# Fitting a minibinder to a phage tail assembly protein

A partly oily, partly charged protein surface sets a binder two tasks: it must shield nonpolar groups from water, and it must find partners for any polar groups it buries along the way. The site here, on a phage tail assembly protein, is a mostly helical surface of this kind, and the binder is an 87-residue miniprotein. All structures and binding effects below are computed, and none has been measured.

The target sequence, which may be a single domain of the protein: MVQVRVHETPSAVAESPVKSDQVRDASGRVITLRELDPVQESRLTVAVGPEMAINVMYMNMYAFPAAAVADIDGEEYPLPQNPKQIEGMLAILGKSGLKAISASLRARAKDEDDEATATAAKN

The starting binder: DDDDDDEEEEEEEEKEEFILSFYQFLIDILEEAGLNEKIKKIIEKSKEYVLKQAKEYSVDEVRFFIRRGMRRFKINRDIFIEALKKN

At the outset, the binder's first two helices gather around target residues I54, N55 and V56. Its third helix runs from target R106 and D113, past N60, toward S42 and P50. Each mutant is made from the best design so far, the incumbent, and is compared with it.

## 1. R72W

R72W, in the binder's third helix, decreases predicted affinity. Arginine lies against target F64, whereas the tryptophan mutant cannot be placed on the target with confidence. A rigid indole may fit poorly where a flexible chain can adapt, though without a reliable structure this remains a guess.

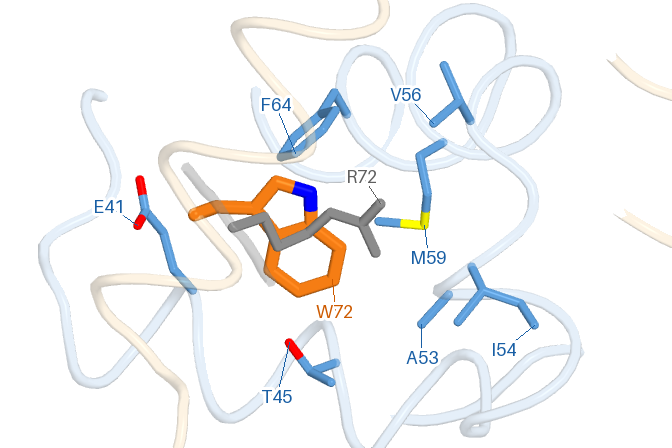
R72W near target E41, M59 and F64, with the old side chain in gray, the new one in orange and target residues in blue. Here and below, any dashes link polar atoms that lie close in one sampled model; the description keeps to bonds found in a majority of the models.

## 2. F64H/N87L

With F64H/N87L, predicted affinity is essentially unchanged. Binder F64, in helix 3, rests on target R106 and A109; the smaller, more polar histidine keeps only R106. At the chain's end, leucine reaches target P50, where asparagine has no lasting contact. The effects may cancel, or both may be small.

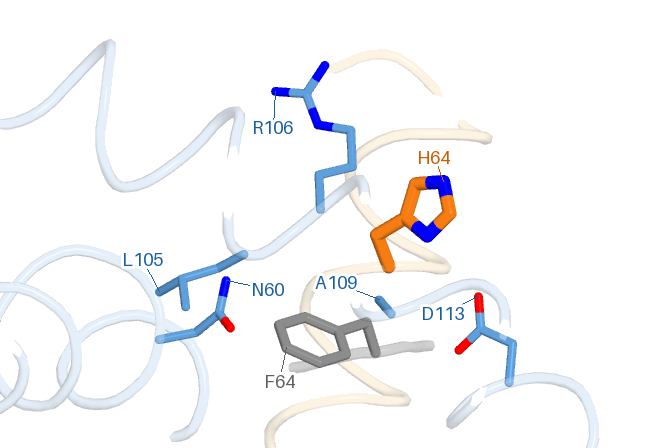
Binder F64H beside target L105, R106 and A109.

## 3. R72L/L84F

R72L/L84F comes out ahead in the prediction. Leucine at binder position 72 lies against target E41, in place of arginine's contact with target F64. Farther along helix 3, phenylalanine keeps the old leucine's contact with target P50 and extends to I54. Wider coverage of this nonpolar patch is a plausible benefit, but the two edits cannot be judged separately. Both pass into the new incumbent.

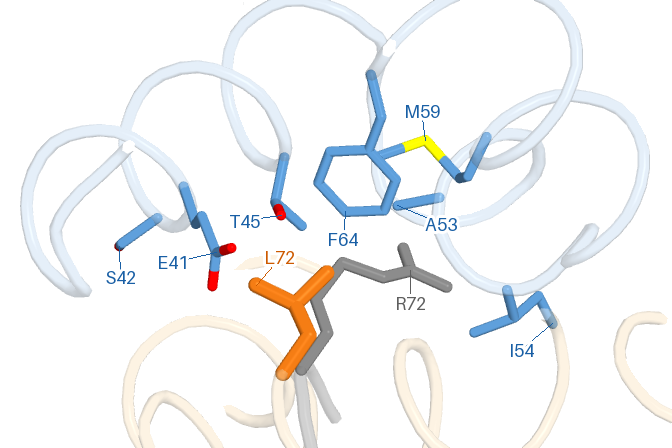
R72L with target E41, T45 and F64.

## 4. R67F

R67F makes no appreciable difference to predicted affinity. In the incumbent, this helix 3 arginine only grazes target D113, and phenylalanine finds no consistent partner. A salt bridge between binder R68 and target E41 also disappears. Neither interaction seems to contribute much, perhaps because water competes well for such charges. The edit is not kept.

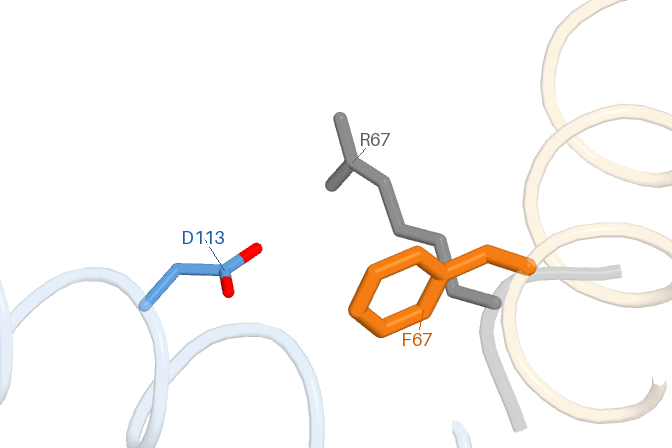
R67F and target D113.

## 5. F84S/N87G

Predicted affinity decreases sharply for F84S/N87G. Binder F84 covers target P50 and I54, while the terminal N87 just brushes P50; the mutant yields no dependable bound structure. Replacing a large nonpolar ring with a small hydroxyl side chain is the likelier cause, although the glycine may contribute.

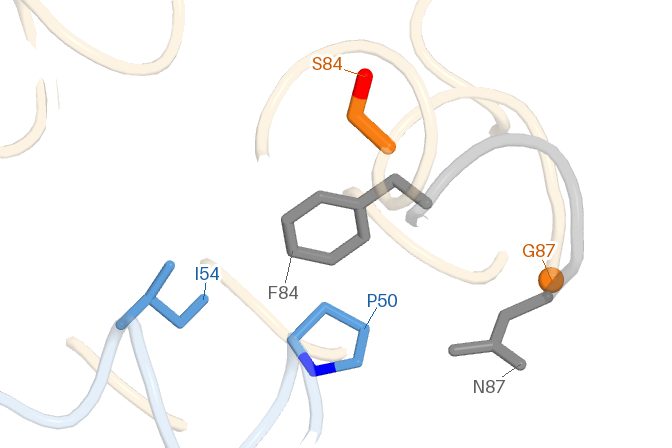
F84S/N87G near target P50 and I54, with the mutant laid onto the earlier design's pose.

## 6. Y57W

The Y57W mutant falls behind in the prediction. In the loop before helix 3, tryptophan touches target M57 and M61, just as tyrosine does. Elsewhere, however, binder V50 and I66 lose target V56, and binder R68 loses its salt bridge to target E41. The larger ring may shift the binder enough to loosen neighboring packing.

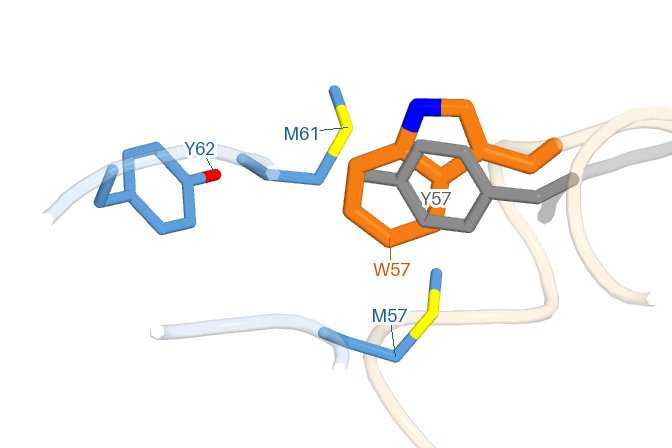
Y57W beside target M57, M61 and Y62.

## 7. S46V/N76H

S46V/N76H increases predicted affinity. In binder helix 2, serine hydrogen-bonds to the backbone of target I54; valine gives up that bond but lies against both I54 and N55. In helix 3, histidine exchanges asparagine's hydrogen bond to target S42 for one to E41, and spreads across P38, E41 and S42.

Binder F65 also gains contact with target V56, and binder I79 with target S42, while the R68 salt bridge is lost. Closer packing appears to outweigh the polar interactions surrendered, though this mutant alone cannot show which edit matters. Both join the incumbent.

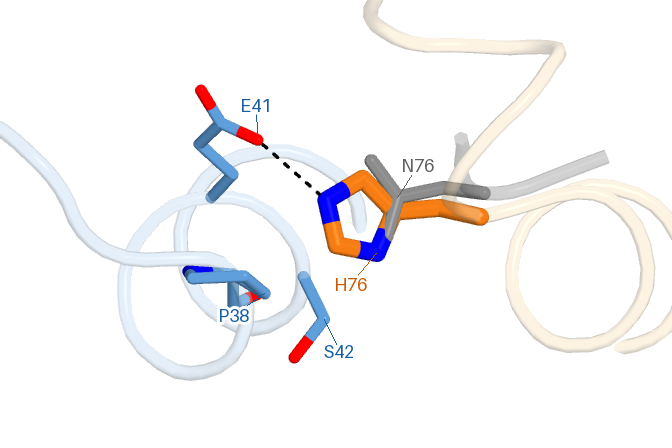
N76H with target P38, E41 and S42.

## 8. V50W

A large decrease in predicted affinity follows V50W. The valine, in binder helix 2, sits against target V56 and M57, and with tryptophan no convincing complex emerges. Both side chains are hydrophobic, so size is the probable difficulty: the space seems too confined for an indole.

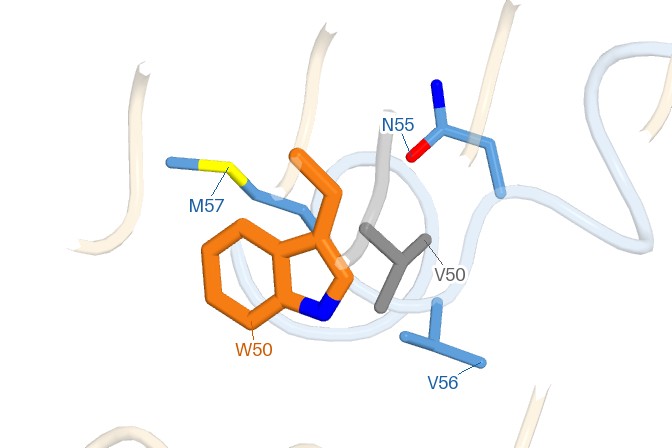
V50W beside target N55, V56 and M57.

## 9. I43Y/Y49L

I43Y/Y49L, a pair of edits in helix 2, comes out behind in the prediction. Binder I43 touches target I54, but tyrosine makes no stable contact. Leucine at binder position 49 scarcely reaches target N55, on which the old tyrosine rests.

The surroundings rearrange too. Binder Y23 gains a hydrogen bond to the target V56 backbone, and binder I42 and Q53 meet target I54 and M61, respectively. These gains apparently fail to compensate, especially as binder V46 leaves target I54 and binder F65 leaves target V56.

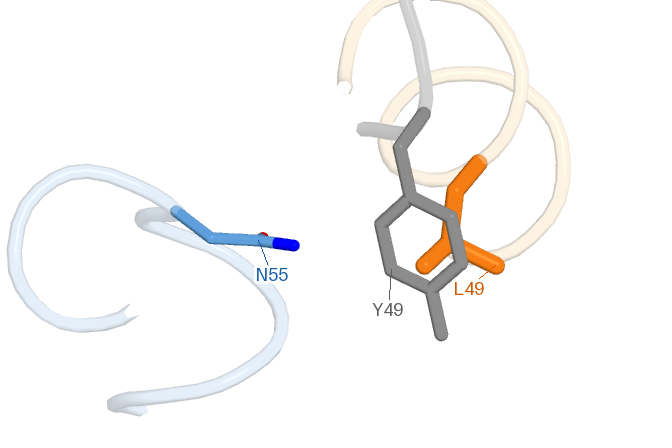
Y49L and target N55, with the old binder laid onto the new pose.

## 10. Y23F/F65N

Y23F/F65N decreases predicted affinity substantially. Binder Y23, in helix 1, lies against target I54 and hydrogen-bonds to its backbone. Phenylalanine lacks the hydroxyl and retains only a glancing contact. In helix 3, binder F65 spans target V56, M57, N60 and M61; asparagine keeps M57 and a hydrogen bond to N60 but abandons V56 and M61.

Binder V50 picks up target N55, but binder I66 loses target V56 and binder R67 its salt bridge to target D113. Either the missing hydroxyl or the missing ring could explain the outcome.

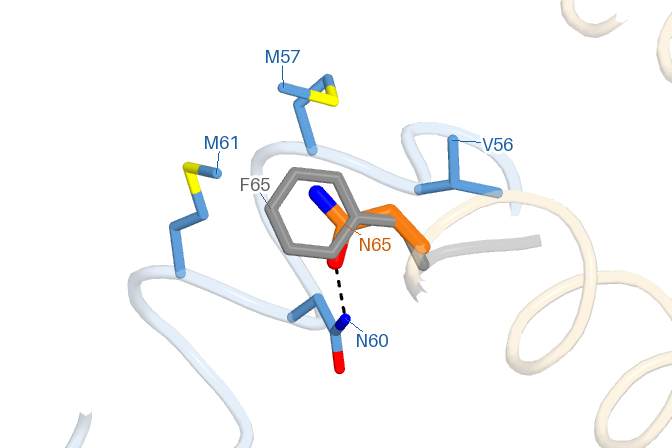
F65N with target V56, M57, N60 and M61.

## 11. Y57F/R68Y

The prediction puts Y57F/R68Y level with the incumbent. Phenylalanine in the binder's loop preserves contact with target M57 and M61, suggesting that the tyrosine hydroxyl is dispensable. In helix 3, tyrosine lies against target F64, as arginine does. The chemistry changes but the partners do not, and neither edit is retained.

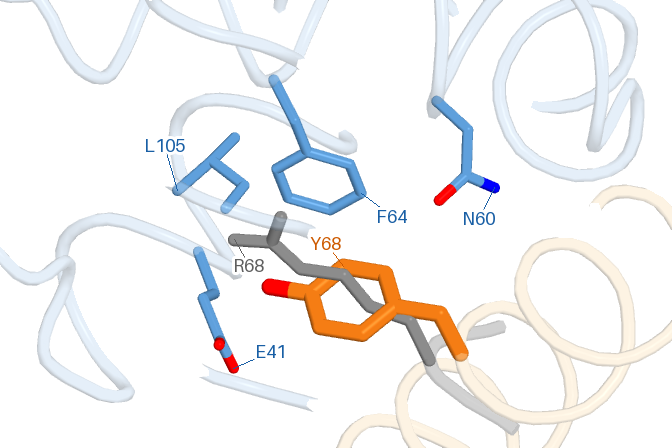
R68Y near target E41, N60, F64 and L105.

## 12. E61D

Predicted affinity holds steady with E61D. The glutamate, early in binder helix 3, both lies along target R106 and forms a salt bridge with it. Aspartate, shorter by a methylene, keeps the salt bridge alone, so the extra packing seems to matter little. The incumbent keeps E61.

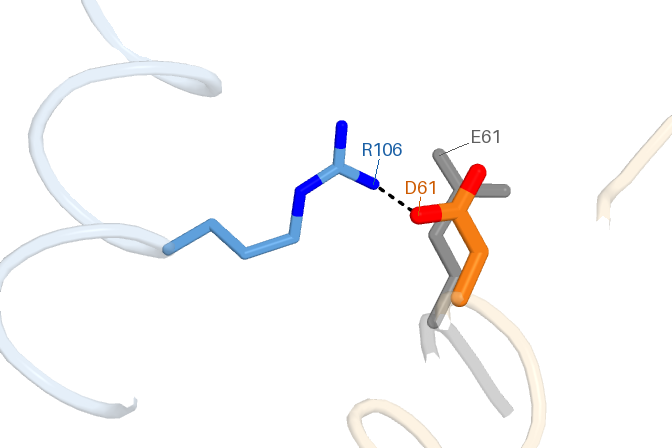
E61D and target R106.

## 13. Y57M/G69W

For Y57M/G69W, predicted affinity decreases. Methionine in the binder's loop keeps target M57 but loses M61. In helix 3, glycine hardly touches target V56, whereas tryptophan reaches A53, I54, V56 and M59 and hydrogen-bonds to the A53 backbone. Meanwhile, binder F65 loses target V56. The indole may be crowding existing packing, but the loop edit could also be responsible. New contacts do not guarantee a better fit.

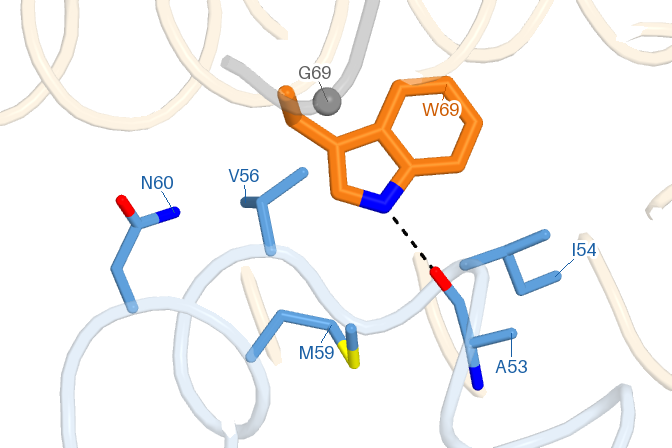
G69W among target A53, I54, V56, M59 and N60.

## 14. Y57Q/F73Y

Y57Q/F73Y comes out neither ahead nor behind in the prediction. Glutamine in the binder's loop touches target M57 but not M61. In helix 3, F73 lies against target I54; tyrosine adds contact with A53 and hydrogen bonds to the backbone of both. Against this, binder F65 loses target V56 and binder A83 loses target P50. Gains and losses may balance, and the incumbent stands.

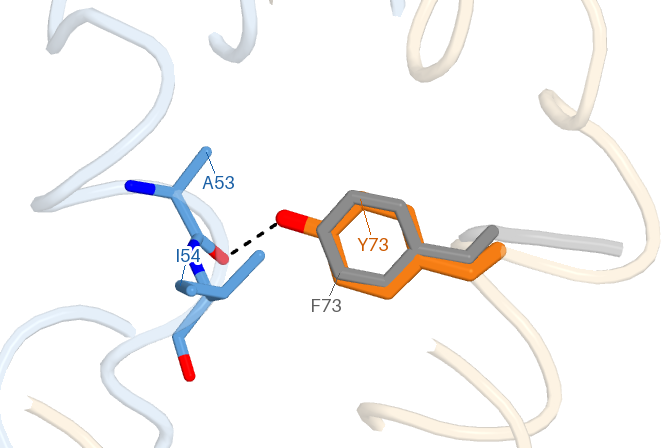
F73Y beside target A53 and I54.

## 15. Y23L/F80M

Y23L/F80M lands far behind in the prediction, and its bound position is uncertain. Leucine cannot supply the hydrogen bond that binder Y23 makes to the target I54 backbone. Binder F80, in helix 3, touches target P50 and I54 only lightly before methionine replaces it. Suspicion falls on position 23, since both mutants lacking its tyrosine fare badly, but each carries a second edit.

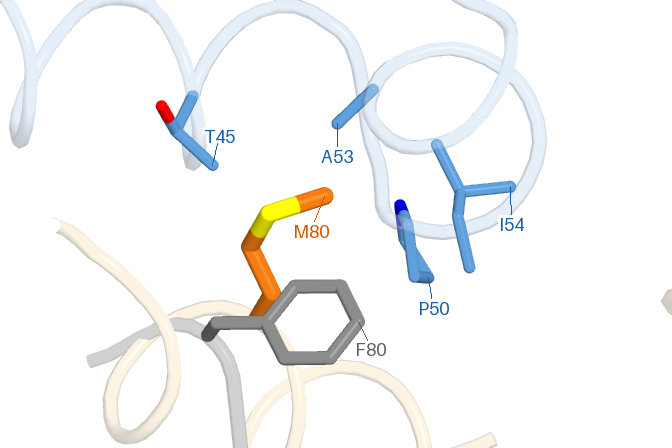
F80M near target T45, P50, A53 and I54.

## 16. V50I/F80V

V50I/F80V leaves predicted affinity about where it was. Isoleucine at binder position 50 keeps valine's contacts with target V56 and M57, so a little extra bulk appears tolerable. Valine at binder position 80 skims target T45, P50, A53 and I54, replacing an already light contact. Binder Y23, Y49 and L72 lose packing against target I54, N55 and E41, respectively, without evident cost. The edits are dropped, but the result suggests that position 80 need not be aromatic.

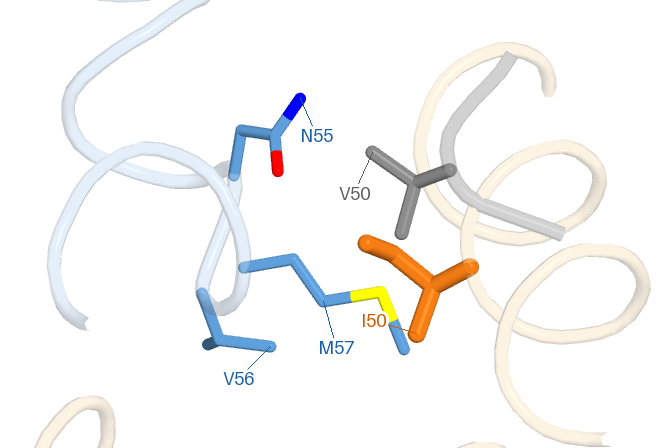
V50I with target N55, V56 and M57.

## 17. H76N

Restoring asparagine with H76N has no clear effect on predicted affinity. Binder position 76 keeps target S42 but loses P38 and E41, including the hydrogen bond. Binder F64 and F65 also lose target R106 and V56, respectively. Because this mutant retains V46 and still matches the incumbent, S46V probably supplied most of the gain in mutant 7. H76 stays in the incumbent.

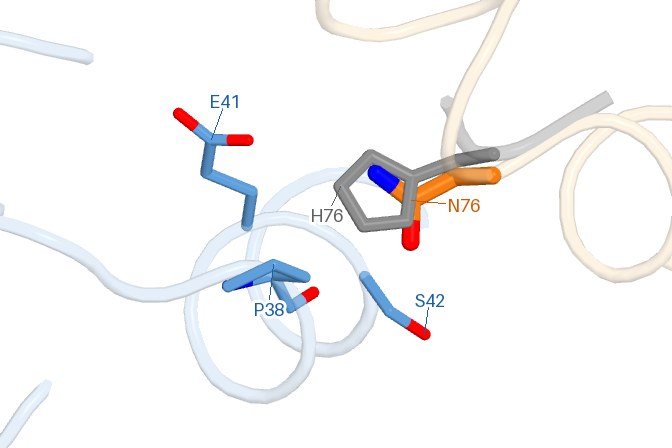
H76N beside target P38, E41 and S42.

## 18. R68N

With R68N, predicted affinity increases greatly. In binder helix 3, arginine lies against target F64, whereas asparagine forms a hydrogen bond to target N60. Amides can both donate and accept hydrogen bonds, and a short side chain loses less freedom on binding. Tyrosine here, in mutant 11, kept the F64 contact without benefit, which supports the inference that a compact polar partner for N60 suits this position. The mutant becomes the incumbent.

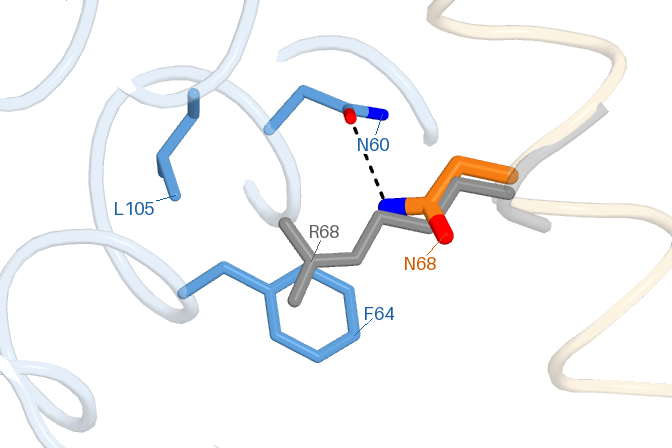
R68N with target N60, F64 and L105.

## The final design

The best design carries S46V/R68N/R72L/N76H/L84F and comes out far ahead of the starting binder in the prediction, with a confidently modelled interface.

Its sequence: DDDDDDEEEEEEEEKEEFILSFYQFLIDILEEAGLNEKIKKIIEKVKEYVLKQAKEYSVDEVRFFIRNGMRLFKIHRDIFIEAFKKN

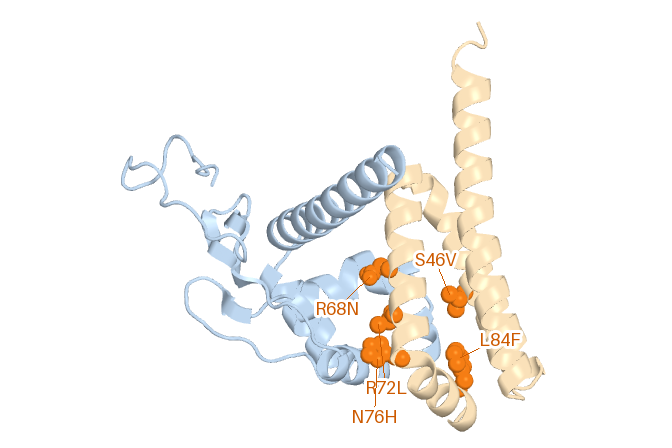
The final complex, with the target in pale blue, the binder in pale orange and side chains that differ from the start as orange spheres.

## What this target wants from a binder

The predictions favor close nonpolar packing across target P50, I54, V56 and M57, supported by well-placed hydrogen bonds. On the binder, this means valine at 46 and a compact branched side chain, valine or isoleucine, at 50. A short amide at 68, paired with target N60, gives the clearest gain from a single edit.

Paired edits, which are less conclusive, favor tyrosine at binder position 23 for the target I54 backbone, phenylalanine at 65 and 84, leucine at 72, and retaining I43 and Y49. Binder positions 61, 64, 67, 76 and 80 appear more permissive of the replacements tried.

The predictions argue against tryptophan at binder positions 50, 57 and 72, and possibly 69. They also discourage small polar replacements for F65 or F84, and any edit that removes the Y23 hydroxyl.